# Reshaping a minibinder against Helicobacter TsaE

A partly oily, partly polar surface asks two things of a binder: it has to cover the nonpolar side chains, and it has to leave the polar groups either a partner or access to water. The site here is of that kind, with phenylalanine, leucine, proline and methionine lying among acids and amides on helices and their adjoining loops. It belongs to the tRNA threonylcarbamoyladenosine biosynthesis protein TsaE from an unclassified Helicobacter.

Target sequence: MKKFCLKEDGLEALCAVMLTLESKIFLLVGDVGSGKSTLVQAFAKGFSARTSSPSFSFINEYEITKDNQTSKIYHYDLYFKDSPMHFLEIFECLQNEGFHFLEWGEAIESHLTDMGFKFAKIKIVEKEKDSRVYIIEEA

Starting minibinder, 90 residues: SKEERRRAILREQVELLKFIIVKYGRRMGADPKVAREMLSFLEDEPSLEELEKYIERQLKRTRKKADRRTYYVILFFARLIMELDEKRRQ

Folding the sequences together gives this model.
């Protein structure tokens, strides 16, 4: 477990730590407006990522290059996604190589564990104006 | 009865479950016999409880990660299908 208290302009350091983790799937845990999407944007910006055409409307995709190989960042918004078709699309997308950021994915956390996915939870708690506490736990 | 109703619900959605089994097994690189044996078991029109027990037994004998993941995905969808139908009928 690692803990960081950061302002938005300090997110590069957090993203650098995230790149050292074994996990490439990140569950973003926090209330509405806690900065989940902001973290994903900071991570994507560190790769100079380009938006690519998504396969599903609730999963944004960014194309990146790492070690001269093309890869992707997948950003999932799972709020109100509770149908079999939605979950089929989620689990299908999780098979793809790349980095996966799941907002509102708490409901599938135990299932990810059972299915053998390596993931980390990033809990975001607003502490003061313009600063947040980030808590990273690898599963 | 409630049990008979729940069995009928799973039966009604069996084609979706079969589709998921084949698609995910292939996608994950699972042993083809996982899909074959699961499809055969579903032809017996099991209850959710019977399907859960079957999968639990298979997991005890299964080490390959792709095969185990396939079983857990199947279990997830079987439970989801049941939960969604119960909510619609309340």

All the structures and binding effects described here are predictions rather than measurements.

The binder meets the site with two helices. Helix 1 runs along target P84, L88, F91, E92, Q95 and N96. Helix 4 shares the nonpolar part of that stretch, adds target F87, and reaches a second target segment from H111 to F117. Each trial makes one replacement in the best design so far and is judged against that design.

## Trial 1: F19R

With F19R, predicted binding goes down. Binder F19, on helix 1, rests against target L88, and the arginine variant cannot be placed on the target with confidence. A charged guanidinium group is probably a poorer neighbour for leucine than a phenyl ring is. F19 stays.

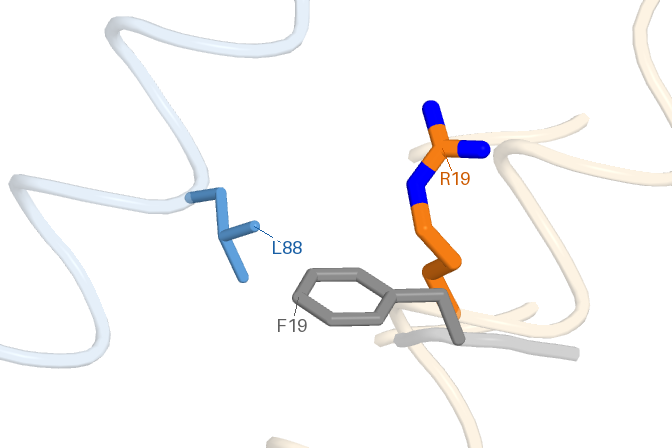
F19R beside target L88, with the old side chain in gray, the new one in orange and the target in blue. The close-ups each come from a single predicted structure, whose polar contacts are dashed; only those that persist from model to model count as bonds in the text.

## Trial 2: F76K

The modelled interface with F76K is likely far worse than that of the best design so far. Binder F76 projects from helix 4 into a cluster of target F87, F91, H111 and M115. With lysine, no reliable bound arrangement emerges. The replacement presumably removes a broad packing surface while putting a charge among largely nonpolar neighbours, and it is dropped.

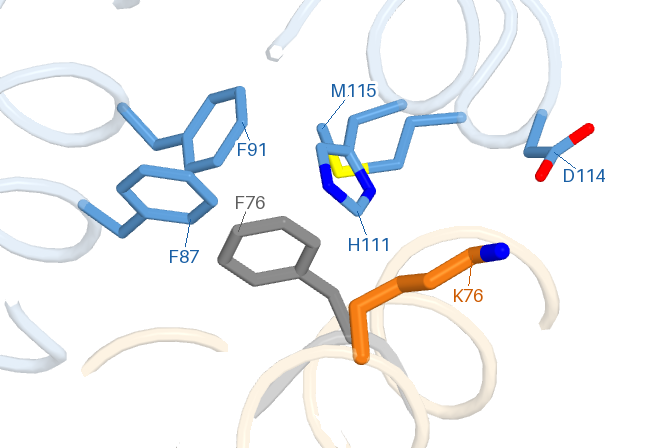
F76K with target F87, F91, H111, D114 and M115.

## Trial 3: R69V

Carrying R69V, the binder is predicted to hold the target far more weakly. Binder R69, on helix 4, hydrogen-bonds to the backbone of target M115 and G116 and lies against M115 and F117. Arginine suits such a spot, offering a long stem for packing and a tip that donates to carbonyls. Valine has neither the reach nor the donors, which may be why its complex is left uncertain. R69 is retained.

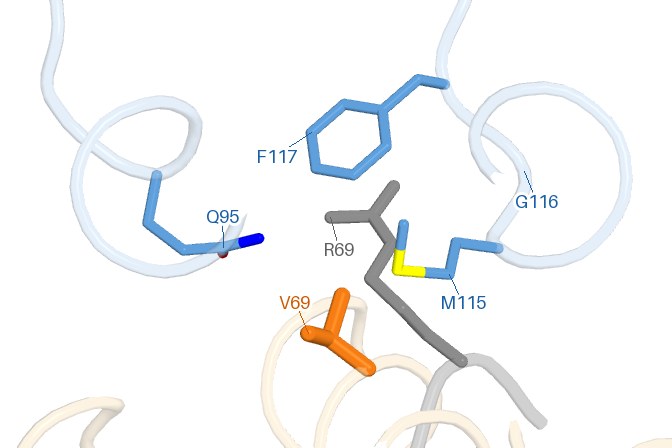
R69V with target Q95, M115, G116 and F117.

## Trial 4: Q13M

With Q13M, predicted binding rises sharply. Neither glutamine nor methionine at this helix 1 position keeps a steady contact with the target, so the contacts do not explain the gain. An effect on the binder's own helix or internal packing is possible, but that is conjecture. Q13M is carried forward.

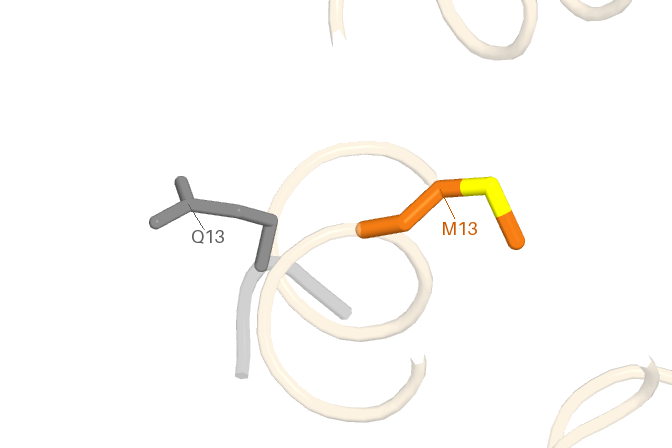
Q13M on the binder, with no target residue near enough to be drawn.

## Trial 5: Y24F

The computed interface with Y24F is likely better than that of the best design so far. Binder Y24, on helix 1, initially lies against target F91, but in the Q13M design it touches target L88 and E92 and hydrogen-bonds to E92. Phenylalanine gives up that bond and settles against target F91 and Q95.

A hydrogen bond can be worth little when both partners could use water instead, and losing the hydroxyl may free the ring to pack more comfortably. Y24F joins Q13M.

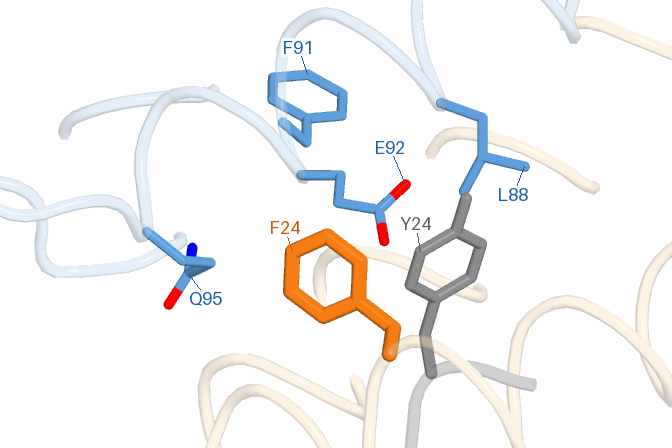
Y24F among target L88, F91, E92 and Q95.

## Trial 6: L84D

Carrying L84D, the binder forms a weaker predicted interaction. Binder L84, on helix 4, covers the ring of target P84, whereas aspartate finds no lasting partner. Proline offers a carboxylate no hydrogen-bond donor, so the likely cost is lost nonpolar contact with nothing in its place. Binder R27 gains contact with target Q95, but this does not make up the difference, and the leucine stays.

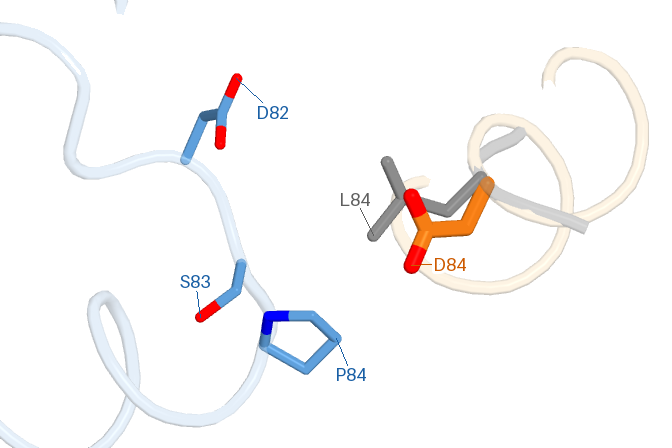
Binder L84D near target D82, S83 and P84.

## Trial 7: M28Q

With M28Q, predicted binding stays about where it is. Binder M28, on helix 1, leans on target Q95. Glutamine preserves that contact and adds a hydrogen bond to the same residue. The new bond may only repay the cost of taking water away from the two amides. The best design so far keeps M28.

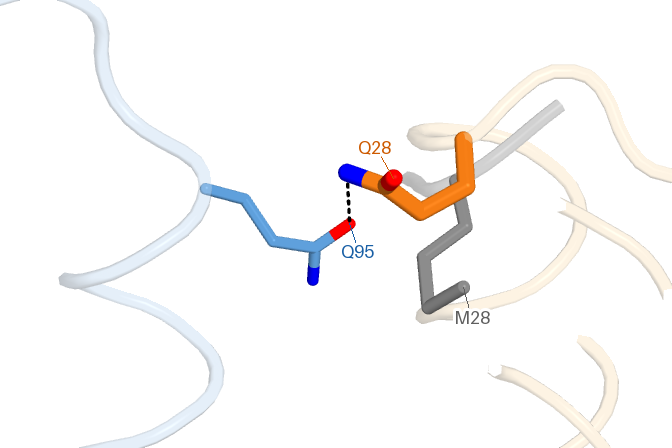
M28Q next to target Q95.

## Trial 8: Y72E

The modelled interface with Y72E is likely much poorer. Binder Y72, on helix 4, lays its ring over target D114 and M115, and the glutamate variant has no dependable docked position. Glutamate would cover less of the methionine and bring a negative charge close to the aspartate. Either could account for the loss, and Y72 remains.

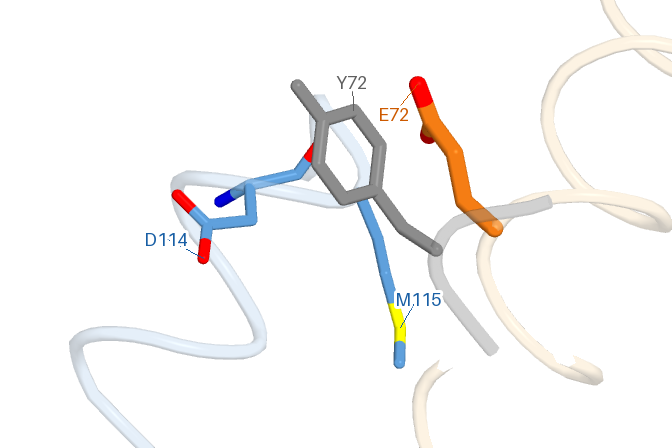
Y72E with target D114 and M115.

## Trial 9: F76W

Carrying F76W, the binder is expected to bind far more weakly. Tryptophan keeps the position aromatic, yet the snug arrangement against target F87, F91, H111 and M115 gives way to an uncertain complex. The fused ring is probably too large, or unsuitably shaped, for the space that phenylalanine occupies. The replacement is set aside.

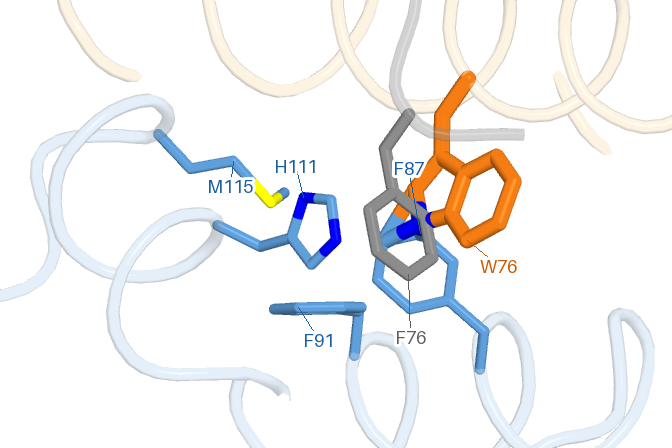
F76W among target F87, F91, H111 and M115.

## Trial 10: L80V

With L80V, predicted binding falls steeply. Binder L80, on helix 4, sits against target P84 and F87. Valine still touches both, and binder R27 gains contact with target Q95, so the contacts alone do not explain the fall. Being a carbon shorter, valine may fill the space less closely. L80 is kept.

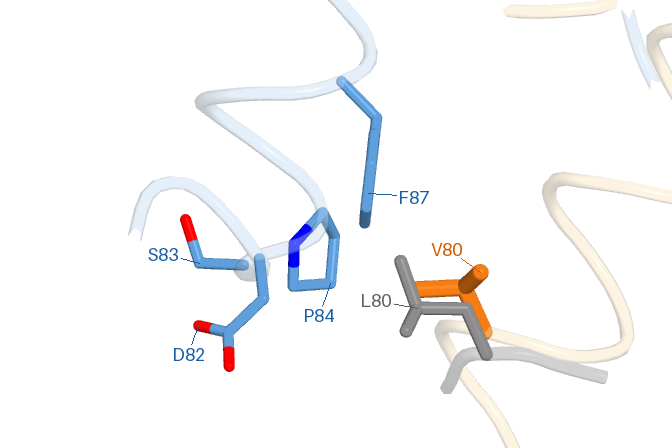
L80V with target D82, S83, P84 and F87.

## Trial 11: L80I

The computed interface with L80I is likely far worse than that of the best design so far. Isoleucine also preserves the contacts with target P84 and F87, and binder R27 again picks up target Q95.

Since isoleucine is as large as leucine, size alone cannot explain both results. Valine and isoleucine both branch at the beta carbon, which places bulk near the backbone and suits a helix less well. That shared shape is a plausible cause, and leucine stays.

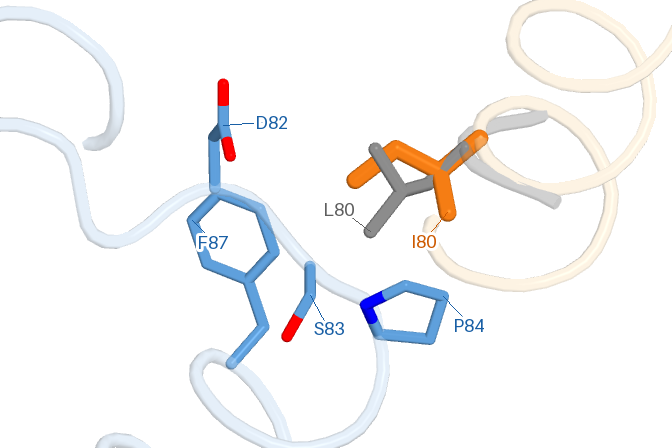
L80I with target D82, S83, P84 and F87.

## Trial 12: F76L

Carrying F76L, the binder makes a far weaker predicted interaction. Leucine reaches target F87, F91 and H111 but loses M115. Other contacts go too: binder F19 with target L88, binder V73 with target M115, and binder F77 with target F87. Binder Y72 gains packing against target H111 and hydrogen bonds to H111 and D114, without rescuing the design.

The smaller side chain seems to change how the binder seats. Lysine, tryptophan and leucine together suggest a site fitted to the size and flatness of a phenyl ring, and F76 remains.

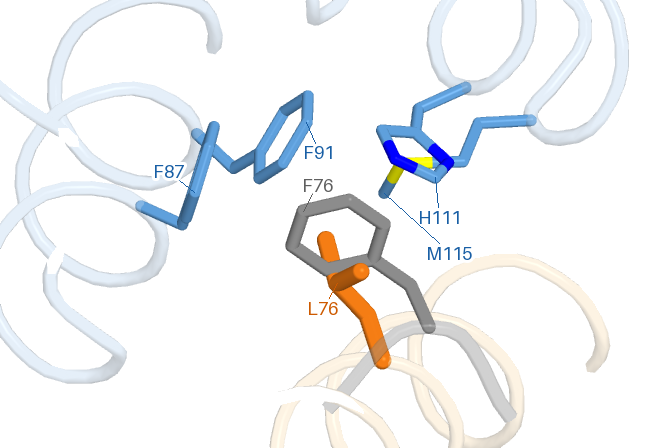
F76L among target F87, F91, H111 and M115.

## Trial 13: M28Y

With M28Y, predicted binding goes up. Tyrosine keeps the contact with target Q95 and hydrogen-bonds to the backbone of target F91. Elsewhere, binder R27 now lies against target Q95 and binder V73 against target F91, while binder F19 leaves target L88.

Glutamine here also adds a hydrogen bond, with no clear benefit. Tyrosine's advantage may therefore come from its different partner, its rigid ring or the accompanying repacking. M28Y is carried forward with Q13M+Y24F.

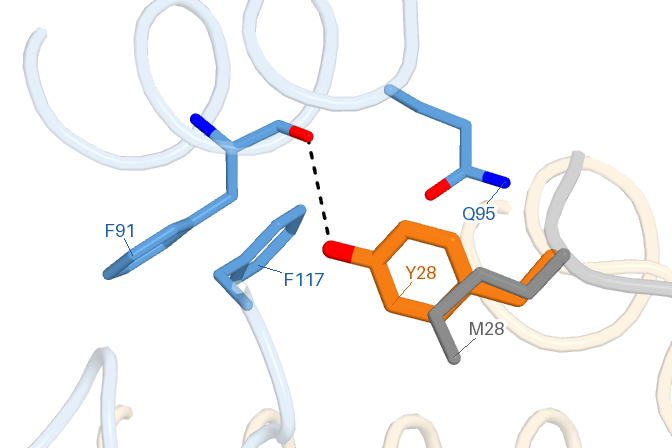
M28Y with target F91, Q95 and F117.

## Trial 14: V73D

The modelled interface with V73D is likely much worse. Binder V73, on helix 4, now touches both target F91 and M115, and the aspartate variant yields no trustworthy complex. The two side chains are similar in size, which points to the cost of stripping water from a carboxylate between nonpolar neighbours. V73 is retained.

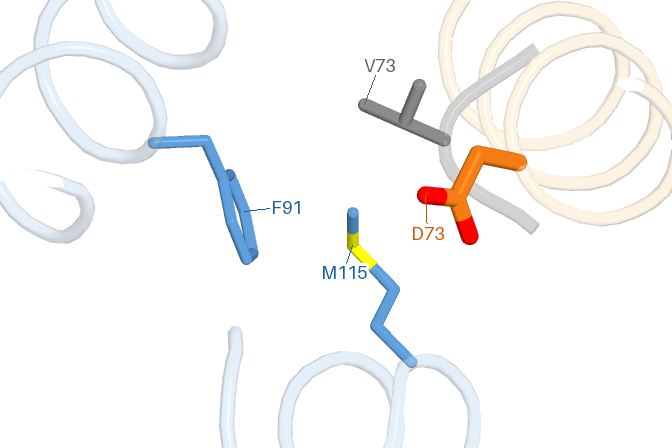
V73D beside target F91 and M115.

## Trial 15: K65R

Carrying K65R, the binder roughly matches the best design so far in predicted binding. Binder K65, on helix 4, only grazes target G116, and arginine makes no persistent contact. Exchanging one positive side chain for another at the rim apparently matters little, so K65 stays.

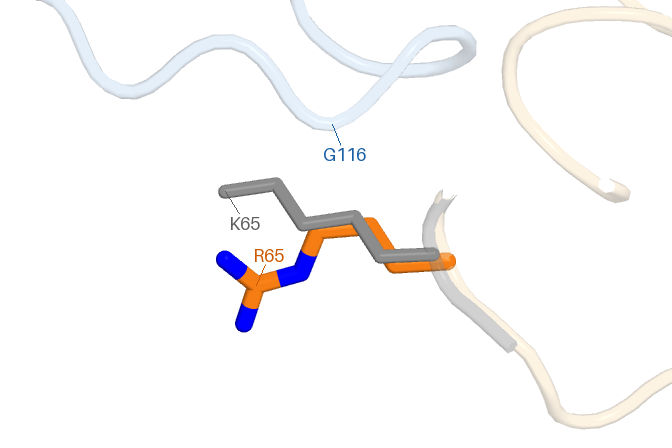
K65R near target G116.

## Trial 16: F24W

With F24W, predicted binding declines. In the best design so far, binder F24 lies against target L88 and F91. Tryptophan keeps F91 but trades L88 for target E92 and Q95. Meanwhile binder R27 loses its salt bridge, backbone hydrogen bond and packing with target E92. The larger ring appears to crowd a neighbour away from a useful partner, and F24 is kept.

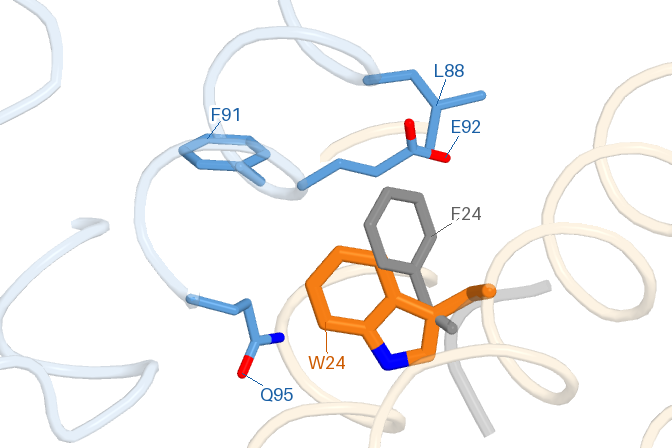
F24W with target F91, E92 and Q95.

## Trial 17: I20E

The computed interface with I20E is likely far poorer. Binder I20, on helix 1, makes a hydrocarbon contact with target L88, and with glutamate the binder's placement becomes unreliable. A charge probably sits badly against that leucine, and nearby target E92 may add repulsion. I20 stays.

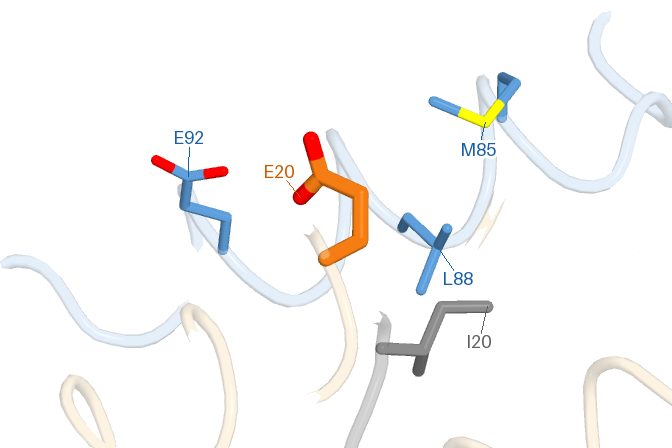
I20E near target M85, L88 and E92.

## Trial 18: L80V

Carrying L80V, now in the design that includes M28Y, the binder is predicted to bind more weakly. Valine again touches target P84 and F87, just as leucine does. The loss is plain, though smaller than in trial 10. Its recurrence supports the idea that leucine's shape matters even when the partners are unchanged, and L80 is retained.

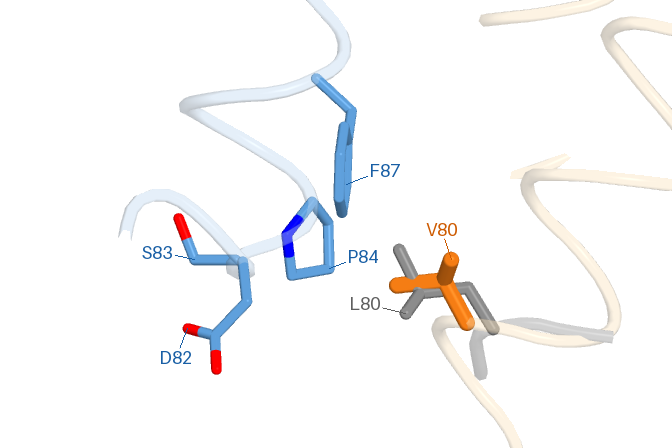
L80V beside target D82, S83, P84 and F87.

## Q13M+Y24F+M28Y

The best design overall carries Q13M+Y24F+M28Y. Its predicted binding is far better than that of the starting design, and its interface is modelled with confidence.

Final sequence: SKEERRRAILREMVELLKFIIVKFGRRYGADPKVAREMLSFLEDEPSLEELEKYIERQLKRTRKKADRRTYYVILFFARLIMELDEKRRQ

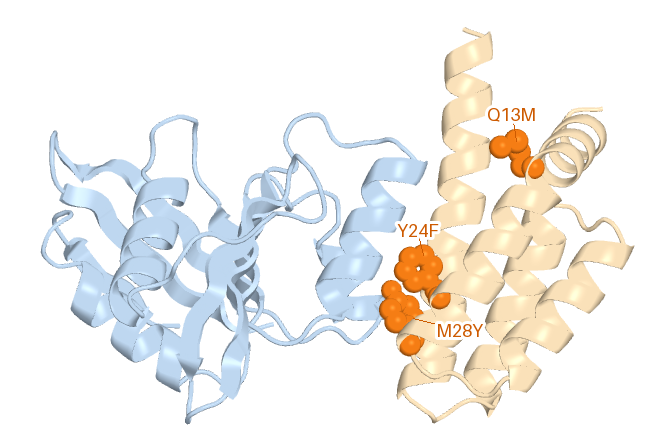
The whole final complex, with the target in pale blue, the binder in pale orange and the Q13M+Y24F+M28Y side chains as orange spheres.

## What this target wants from a binder

The predictions favor a closely fitted nonpolar face over target P84, F87, L88, F91 and M115. On binder helix 4, that means phenylalanine at 76 and leucine at 80, where even conservative replacements do poorly. Binder Y72, V73 and L84 extend this face, and F77 contacts much of the patch, though it is never varied. Binder R69 supplies the reach and hydrogen-bond donors for the target backbone at M115 and G116.

On binder helix 1, the predictions favor nonpolar I20, phenylalanine at 24, and tyrosine at 28 reaching the backbone of target F91. Binder K23 and R27, also untested, form salt bridges with target E92. Methionine is preferred to glutamine at binder position 13 for reasons the contacts do not reveal.

The models argue against putting charges on the binder's packing face, tryptophan at 24 or 76, leucine at 76, or beta-branched side chains at 80. An added hydrogen bond does not by itself improve predicted binding, so judge each side chain by its fit and by what it does to its neighbours.